User: How does this 64-residue minibinder sit on its target, the TIR domain of water buffalo Toll-like receptor 2?

Target: ICYDAFVSYSEQDSYWVENLMVQELEHFNPPFKLCLHKRDFIPGKWIIDNIIDSIEKSHKTIFVLSENFVKSEWCKYELDFSHFRLFDENNDAAILILLEPIDKKAIPQRFCKLRKIMNTKTYLEWPVDETQQEGFWLNLRAAI

Starting binder: QEVQRKRLETPRERRRFERSIPLIRLIARDFVVEYVGDEVVFRFTFGGQPLEIRGRRSELRLRQ

Folding the sequences together gives this model.
Amino acid sequence: ICYDAFVSYSEQDSYWVENLMVQELEHFNPPFKLCLHKRDFIPGKWIIDNIIDSIEKSHKTIFVLSENFVKSEWCKYELDFSHFRLFDENNDAAILILLEPIDKKAIPQRFCKLRKIMNTKTYLEWPVDETQQEGFWLNLRAAI
Amino acid sequence: QEVQRKRLETPRERRRFERSIPLIRLIARDFVVEYVGDEVVFRFTFGGQPLEIRGRRSELRLRQ
């Protein structure tokens, strides 16, 4: 294990990850060791090998999710991901961070596994209220 | 973006990929497995990059 966490995020969320998360985790005392593809992937190495190595060398994998990602990816391919095994077979290998609130009532009832994950498993929501952000970072550090 | 393709040619590559499949299925978008003749083709998107990985059916240790 070379990293505390590999971080999976879309480019549109890069500011939050590369500026806020990196600062709060890598400059904490003691510092967390994060793996980011833009910074830590080895140039010239096949990107699939970089991905596999990063997953294998990290204690956790963090998914940074936006409302658009959840609505477009999970709704579009729910049958392929309906047996999402993150929480069934691998106790706590992944951490879900939700950058935007998702209206749970807007999630169709046929996506009951997504609703169950959001209601029963550990995931972290980025708070709208700035006074709650320090609590968010505390919870994230504890989850890694 | 163009699809990045890889054929699993060595036992090391096959075993490394196989061990990672459960987590890749979790973190990747559009993950599908297709059986084409004597080959297995894995397709998925990671970080916006579409990928295609191939291996021989007889050389991979896949669960049904």

Reply: It has no reliable placement on the target, so no contacts can be assigned. All structures and outcomes here are computed predictions, untested by experiment.

User: Call the best design so far the parent. What does Q4F/R16D/S20R do to it?

Reply: The binder's Gln4 lies in the first strand and Arg16 and Ser20 in the helix, all without known partners. The variant is predicted to diminish binding. Its placement is also uncertain, so contacts cannot explain why.

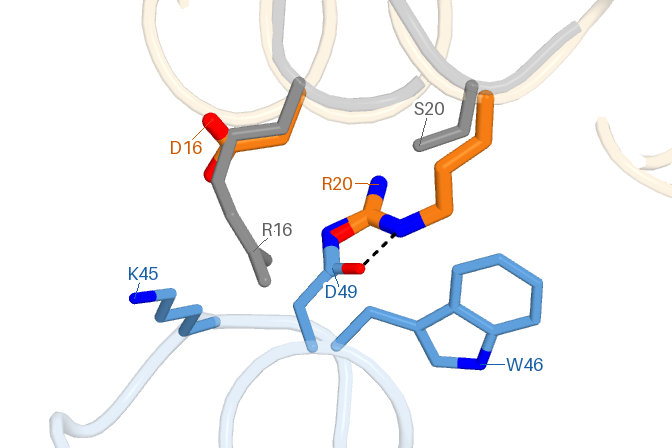
R16D/S20R near target Lys45, Trp46 and Asp49, with the parent overlaid on the new pose, old side chains gray, new ones orange and target residues blue. Each close-up shows one of several predicted models, with close polar atoms joined by dashes; a bond that most other predictions lack is treated as absent in the text.

User: What about Q4M/L26Y?

Reply: This replaces binder Gln4 and the helical Leu26, neither with defined contacts. Predicted binding is about the same, and the binder remains unsettled.

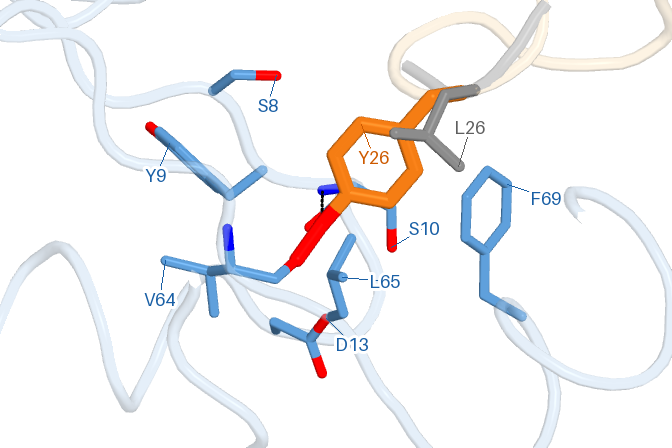
L26Y near target Tyr9, Leu65 and Phe69, with the parent overlaid.

User: And Q4F/L23Y/I27F?

Reply: Aromatic rings replace Gln4 and the helix's Leu23 and Ile27 in the unplaced binder. The result is a predicted loss, with no dependable pose to interpret.

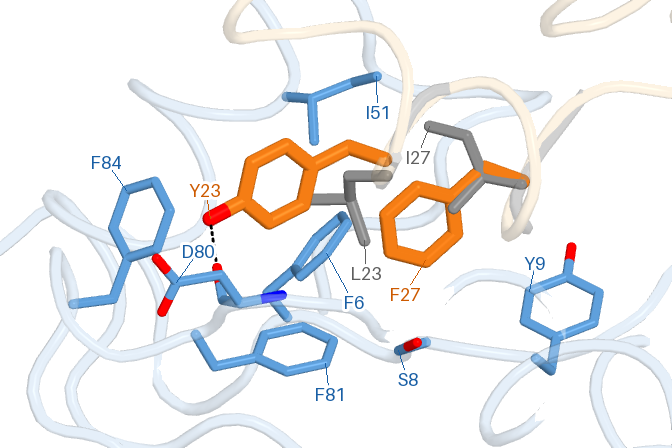
L23Y/I27F near target Phe6, Ile51 and Phe81, with the parent overlaid.

User: How does Q4A/F17W/I27W fare?

Reply: It trims binder Gln4 and puts tryptophans at two helix positions without established partners. Predicted binding hardly moves, and the added bulk brings no definite placement.

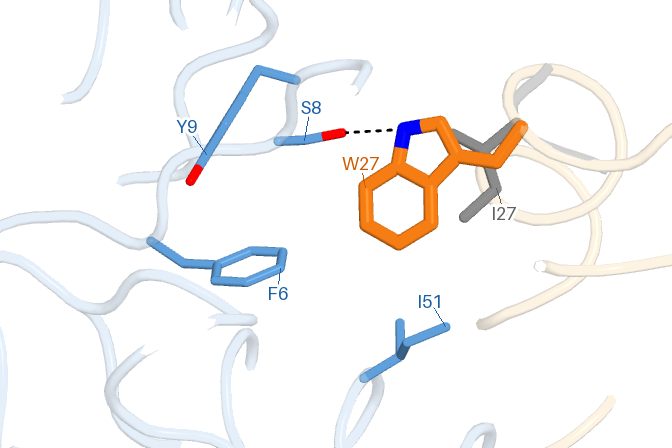
I27W near target Phe6, Tyr9 and Ile51, with the parent overlaid.

User: What happens with S20L/I27L?

Reply: Ser20 and Ile27 in the binder's helix both become leucine. Binding is predicted to stay level and the pose remains uncertain, so the starting design is still the parent.

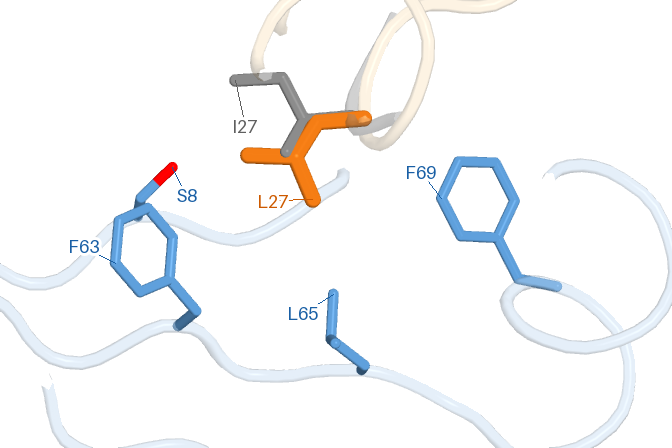
I27L near target Phe63, Leu65 and Phe69, with the parent overlaid.

User: And G47D/R61P?

Reply: Gly47 and Arg61 are binder loop residues with no assigned contacts. This variant is predicted to boost binding greatly and becomes the parent. A clear pose emerges, with binder Asp47 packing against and hydrogen bonding to target His37. Binder Pro61 makes no lasting contact but may stiffen its loop. Either change, or both, could be responsible.

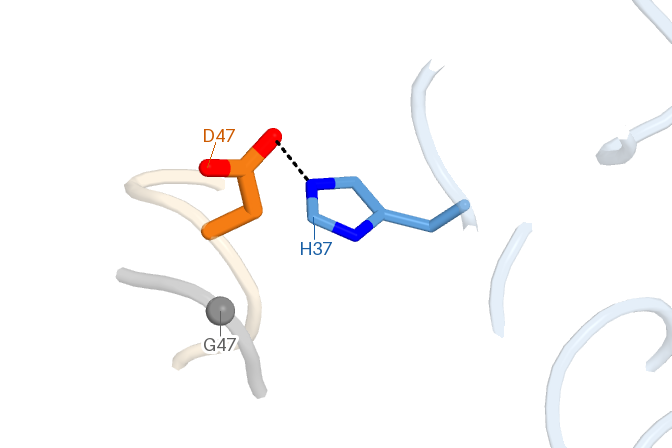
G47D beside target His37.

User: What does D30W/F44I do?

Reply: Binder Asp30, in a loop, forms a salt bridge with target Lys76 but lies near the target's like-charged Glu73. Binder Phe44, in the third strand, rests on target Ile48. Predicted binding is essentially unchanged, so the parent stays. Binder Trp30 leans on target Lys76, while binder Ile44 only grazes target Ile48. Relieved repulsion and new packing may offset what is given up.

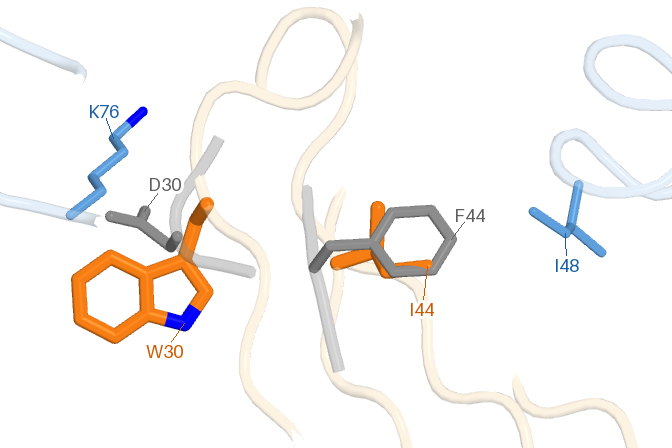
D30W/F44I with target Ile48 and Lys76.

User: How about K6V/D47Y?

Reply: Binder Lys6, in the first strand, lies against target Trp46 and forms a salt bridge with target Asp49; binder Asp47 bonds to target His37. A large predicted loss follows. The pose shifts, with binder Val6 against target Trp46 and Ile48, and binder Tyr47 touching target His37 and bonding to target Tyr9's backbone. These contacts apparently fail to replace the original polar pairings, though neither change is isolated.

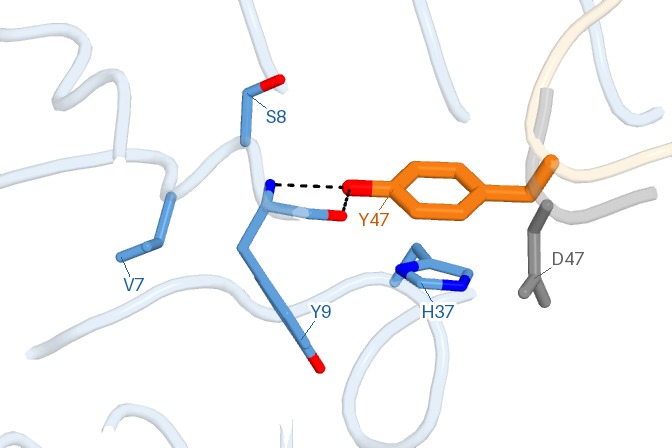
D47Y with target Val7, Ser8, Tyr9 and His37.

User: And K6Y/S20N?

Reply: Binder Lys6 again starts on target Trp46 and Asp49, while binder Ser20 just brushes target Ile52 and Ile55. This is a predicted gain, and both changes carry forward. In a shifted pose, binder Tyr6 covers target Trp46 and Ile48, and binder Asn20 meets target Ile52 and hydrogen bonds to target Glu56. Binder Arg19 also gains a salt bridge to that glutamate. Together, aromatic packing and these polar links plausibly outweigh the lysine's lost charge pair.

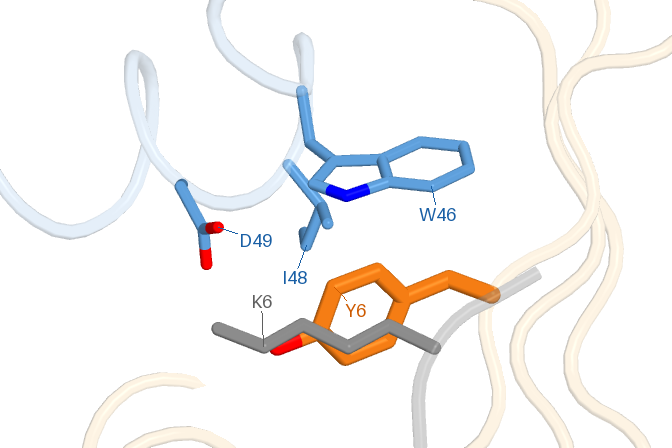
K6Y with target Trp46, Ile48 and Asp49.

User: What comes of Q4M/A28E?

Reply: Binder Gln4 sits against target Trp46 and Ile47, hydrogen bonding to the latter's backbone. Binder Ala28, in a loop, scarcely reaches target Glu73. The pair is predicted to diminish binding sharply, and the pose becomes unreliable. Methionine cannot make glutamine's bond, and the new glutamate may repel the target's; either could contribute.

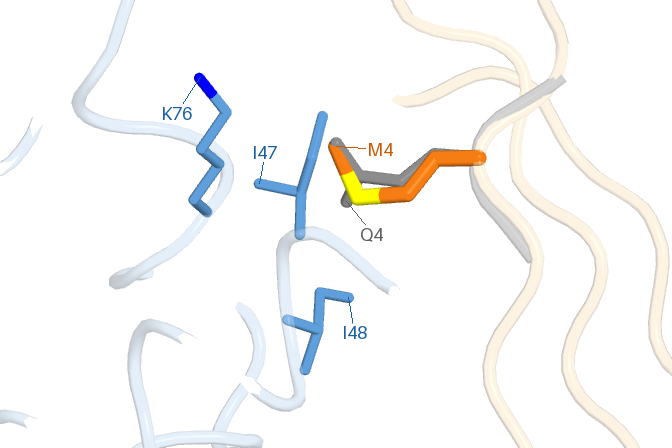
Q4M near target Ile47, Ile48 and Lys76, with the parent overlaid.

User: What about P22G/V36E/E39D?

Reply: Binder Pro22, in the helix, contacts target Leu86, while the binder's strand residues Val36 and Glu39 have no steady partners. There is a slight predicted gain, making this the parent. Binder Gly22 hardly touches target Leu86, the new strand residues stay uninvolved, and binder Leu23 picks up target Asn91. The contacts offer no clear explanation.

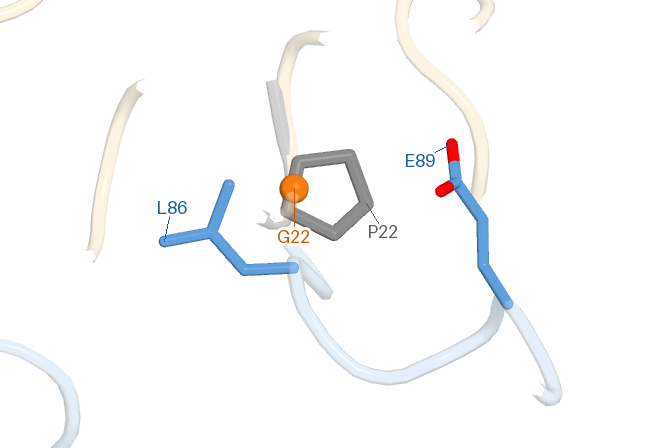
P22G with target Leu86 and Glu89.

User: And I27A/Y35R?

Reply: Binder Ile27 nestles among target Phe6, Ile55 and Phe63; binder Tyr35, in the second strand, has no regular contact. Predicted binding holds about steady, and the parent is kept. Binder Ala27 retains only target Phe63, but the pose shifts and binder Ile24 reaches target Ile51, which may compensate.

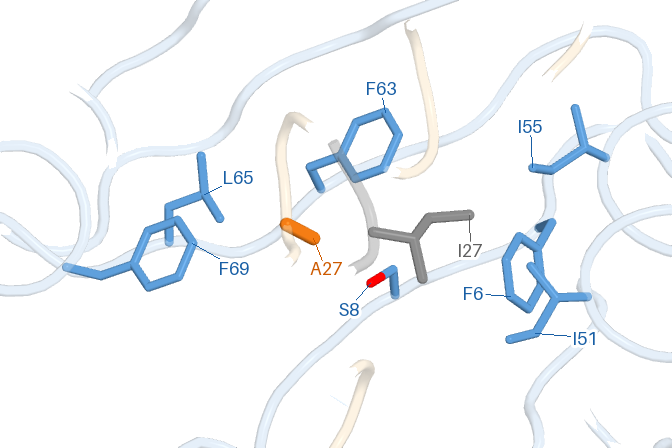
I27A with target Phe6, Ile51, Ile55 and Phe63.

User: How does Q4F/L23Y compare?

Reply: Binder Gln4 holds target Ile47's backbone, and binder Leu23 touches target Ile55, Phe63 and Asn91. The variant is predicted to diminish binding. Binder Tyr23 adds target Thr61 and Phe87 and a hydrogen bond to target Asn91, but binder Phe4 loses the backbone bond and target Trp46. The strand's loss may outweigh the helix's extra contacts, or the tyrosine may disturb its neighbours.

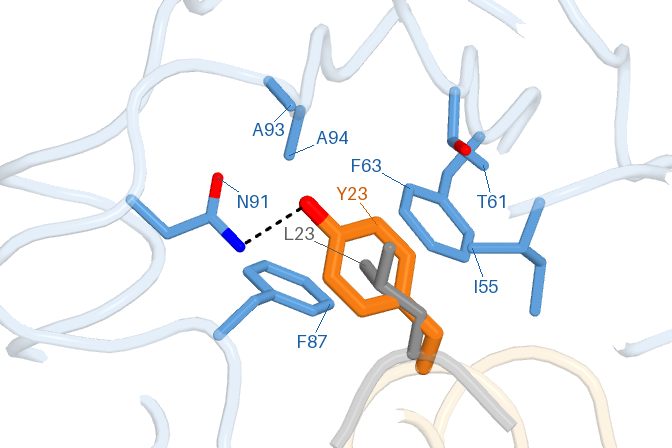
L23Y with target Ile55, Thr61, Phe63, Phe87 and Asn91.

User: What does L23I/I53V do?

Reply: Binder Leu23 has those same partners, and binder Ile53, in the fourth strand, rests on target Ile48. No real difference in binding is predicted, so neither change is kept. Binder Ile23 meets target Ile55, Thr61 and Phe63, and binder Val53 still reaches target Ile48. Similar aliphatic side chains seem to serve equally well.

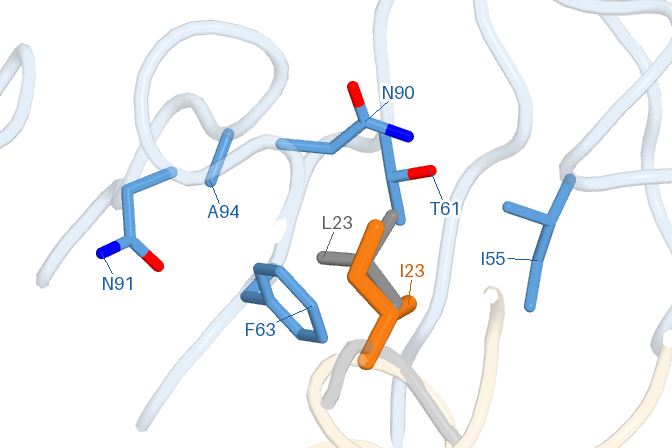
L23I with target Ile55, Thr61 and Phe63.

User: And Q4Y/N20M/F46I?

Reply: Binder Gln4 and Asn20 hydrogen bond to target Ile47 and Glu56, respectively. Binder Phe46, in the third strand, fits against target His37, Phe41, Ile47 and Ile51. The predicted loss is large. The binder sits differently, both hydrogen bonds vanish, and binder Ile46 touches only target Ile47. Weakening several anchors at once probably explains it.

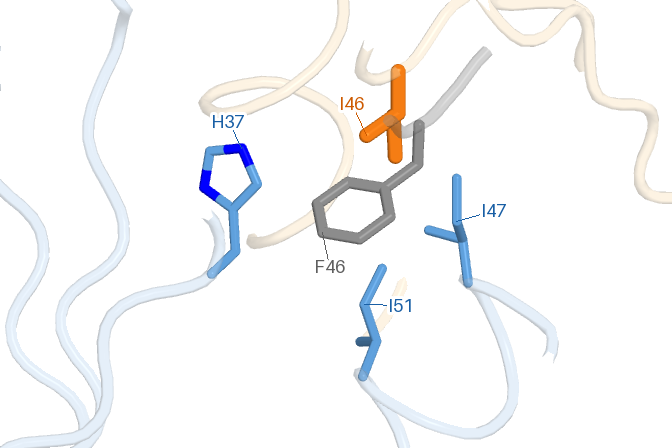
F46I near target His37, Ile47 and Ile51, with the parent overlaid.

User: What happens with I24F/F46R?

Reply: Binder Ile24, in the helix, contacts target Ile52, and binder Phe46 occupies the patch around target Phe41. These changes are predicted to diminish binding severely, leaving no trustworthy pose. Arginine's charge likely suits that largely nonpolar patch poorly, and the new phenylalanine may crowd the helix's contact face.

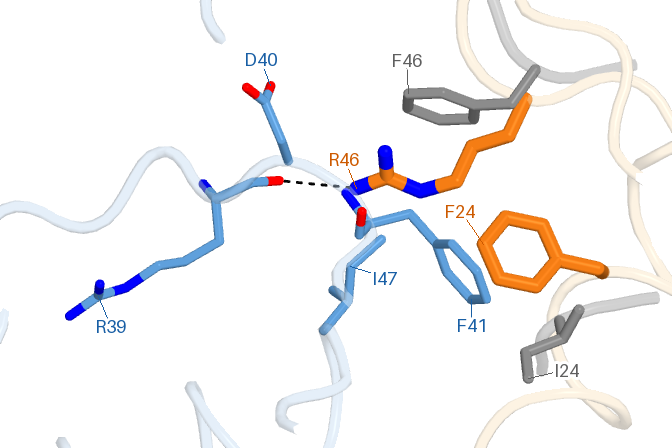
I24F/F46R near target Arg39, Asp40, Phe41 and Ile47, with the parent overlaid.

User: How about Q4I/I53L?

Reply: Binder Gln4 lies on target Trp46 and Ile47, and binder Ile53 on target Ile48. The variant brings a large predicted loss. Both new residues touch target Ile48, and binder Glu2 takes over the backbone bond, but binder Tyr6 loses target Trp46, Ile48 and Asp49. This suggests the first strand is displaced, though the two changes cannot be separated.

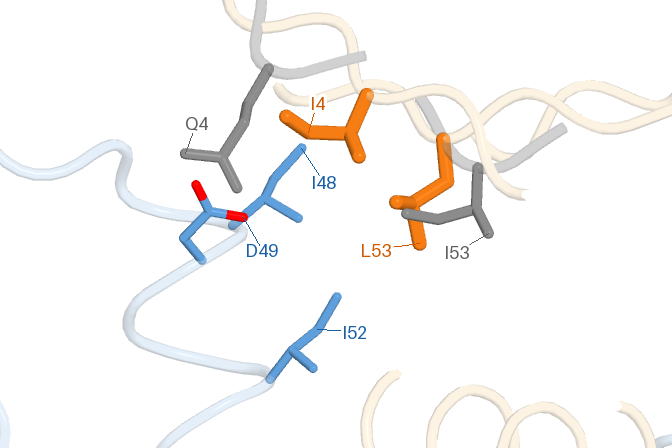
Q4I/I53L near target Ile48, Asp49 and Ile52, with the parent overlaid.

User: Which design comes out best?

Reply: The one combining G47D/R61P, K6Y/S20N and P22G/V36E/E39D, which has a confidently modelled interface and a large predicted gain over the start.

Final binder: QEVQRYRLETPRERRRFERNIGLIRLIARDFVVEYEGDDVVFRFTFDGQPLEIRGRRSELPLRQ

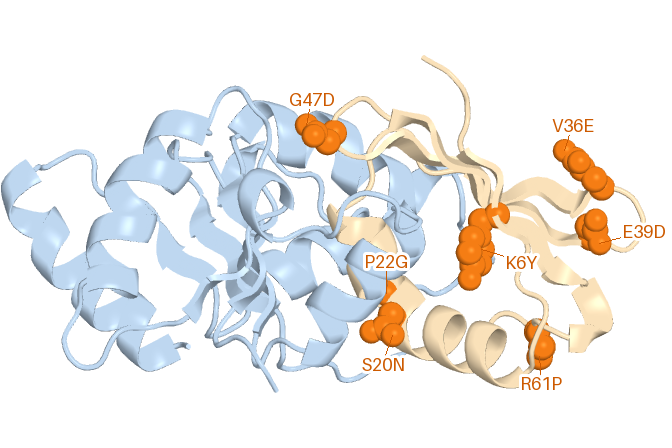
The final complex, with the target pale blue, the binder pale orange and side chains that differ from the start as orange spheres.

User: What does this target want from a binder?

Reply: The predictions favor nonpolar packing bordered by specific polar bonds. Along the target's Trp46 to Asp49, they favor binder Gln4 for its backbone hydrogen bond, and binder Tyr6, which packs there and bonds to target Asp49 in the final design. Nearby, the binder's aromatic Phe46 covers the patch around target Phe41, and binder Asp47 pairs with target His37.

On the binder's helix, Arg16, Arg19 and Asn20 complement the target's acidic patch at Asp53 and Glu56. The binder's aliphatic Leu23, Ile24, Leu26 and Ile27 cover the surface around target Ile52, Ile55 and Phe63, while binder Arg25, Phe31 and Val33 meet target Phe81. Isoleucine at binder position 23, alanine at 27 and valine at 53 appear tolerated.

Once the pose is established, the predictions disfavor variants that put hydrophobic or aromatic residues at binder position 4, remove the ring at 46, or place tyrosine at 47. Each of those changes comes with others, so its own cost is an inference, but the pattern argues against trading a well-placed hydrogen bond for extra bulk.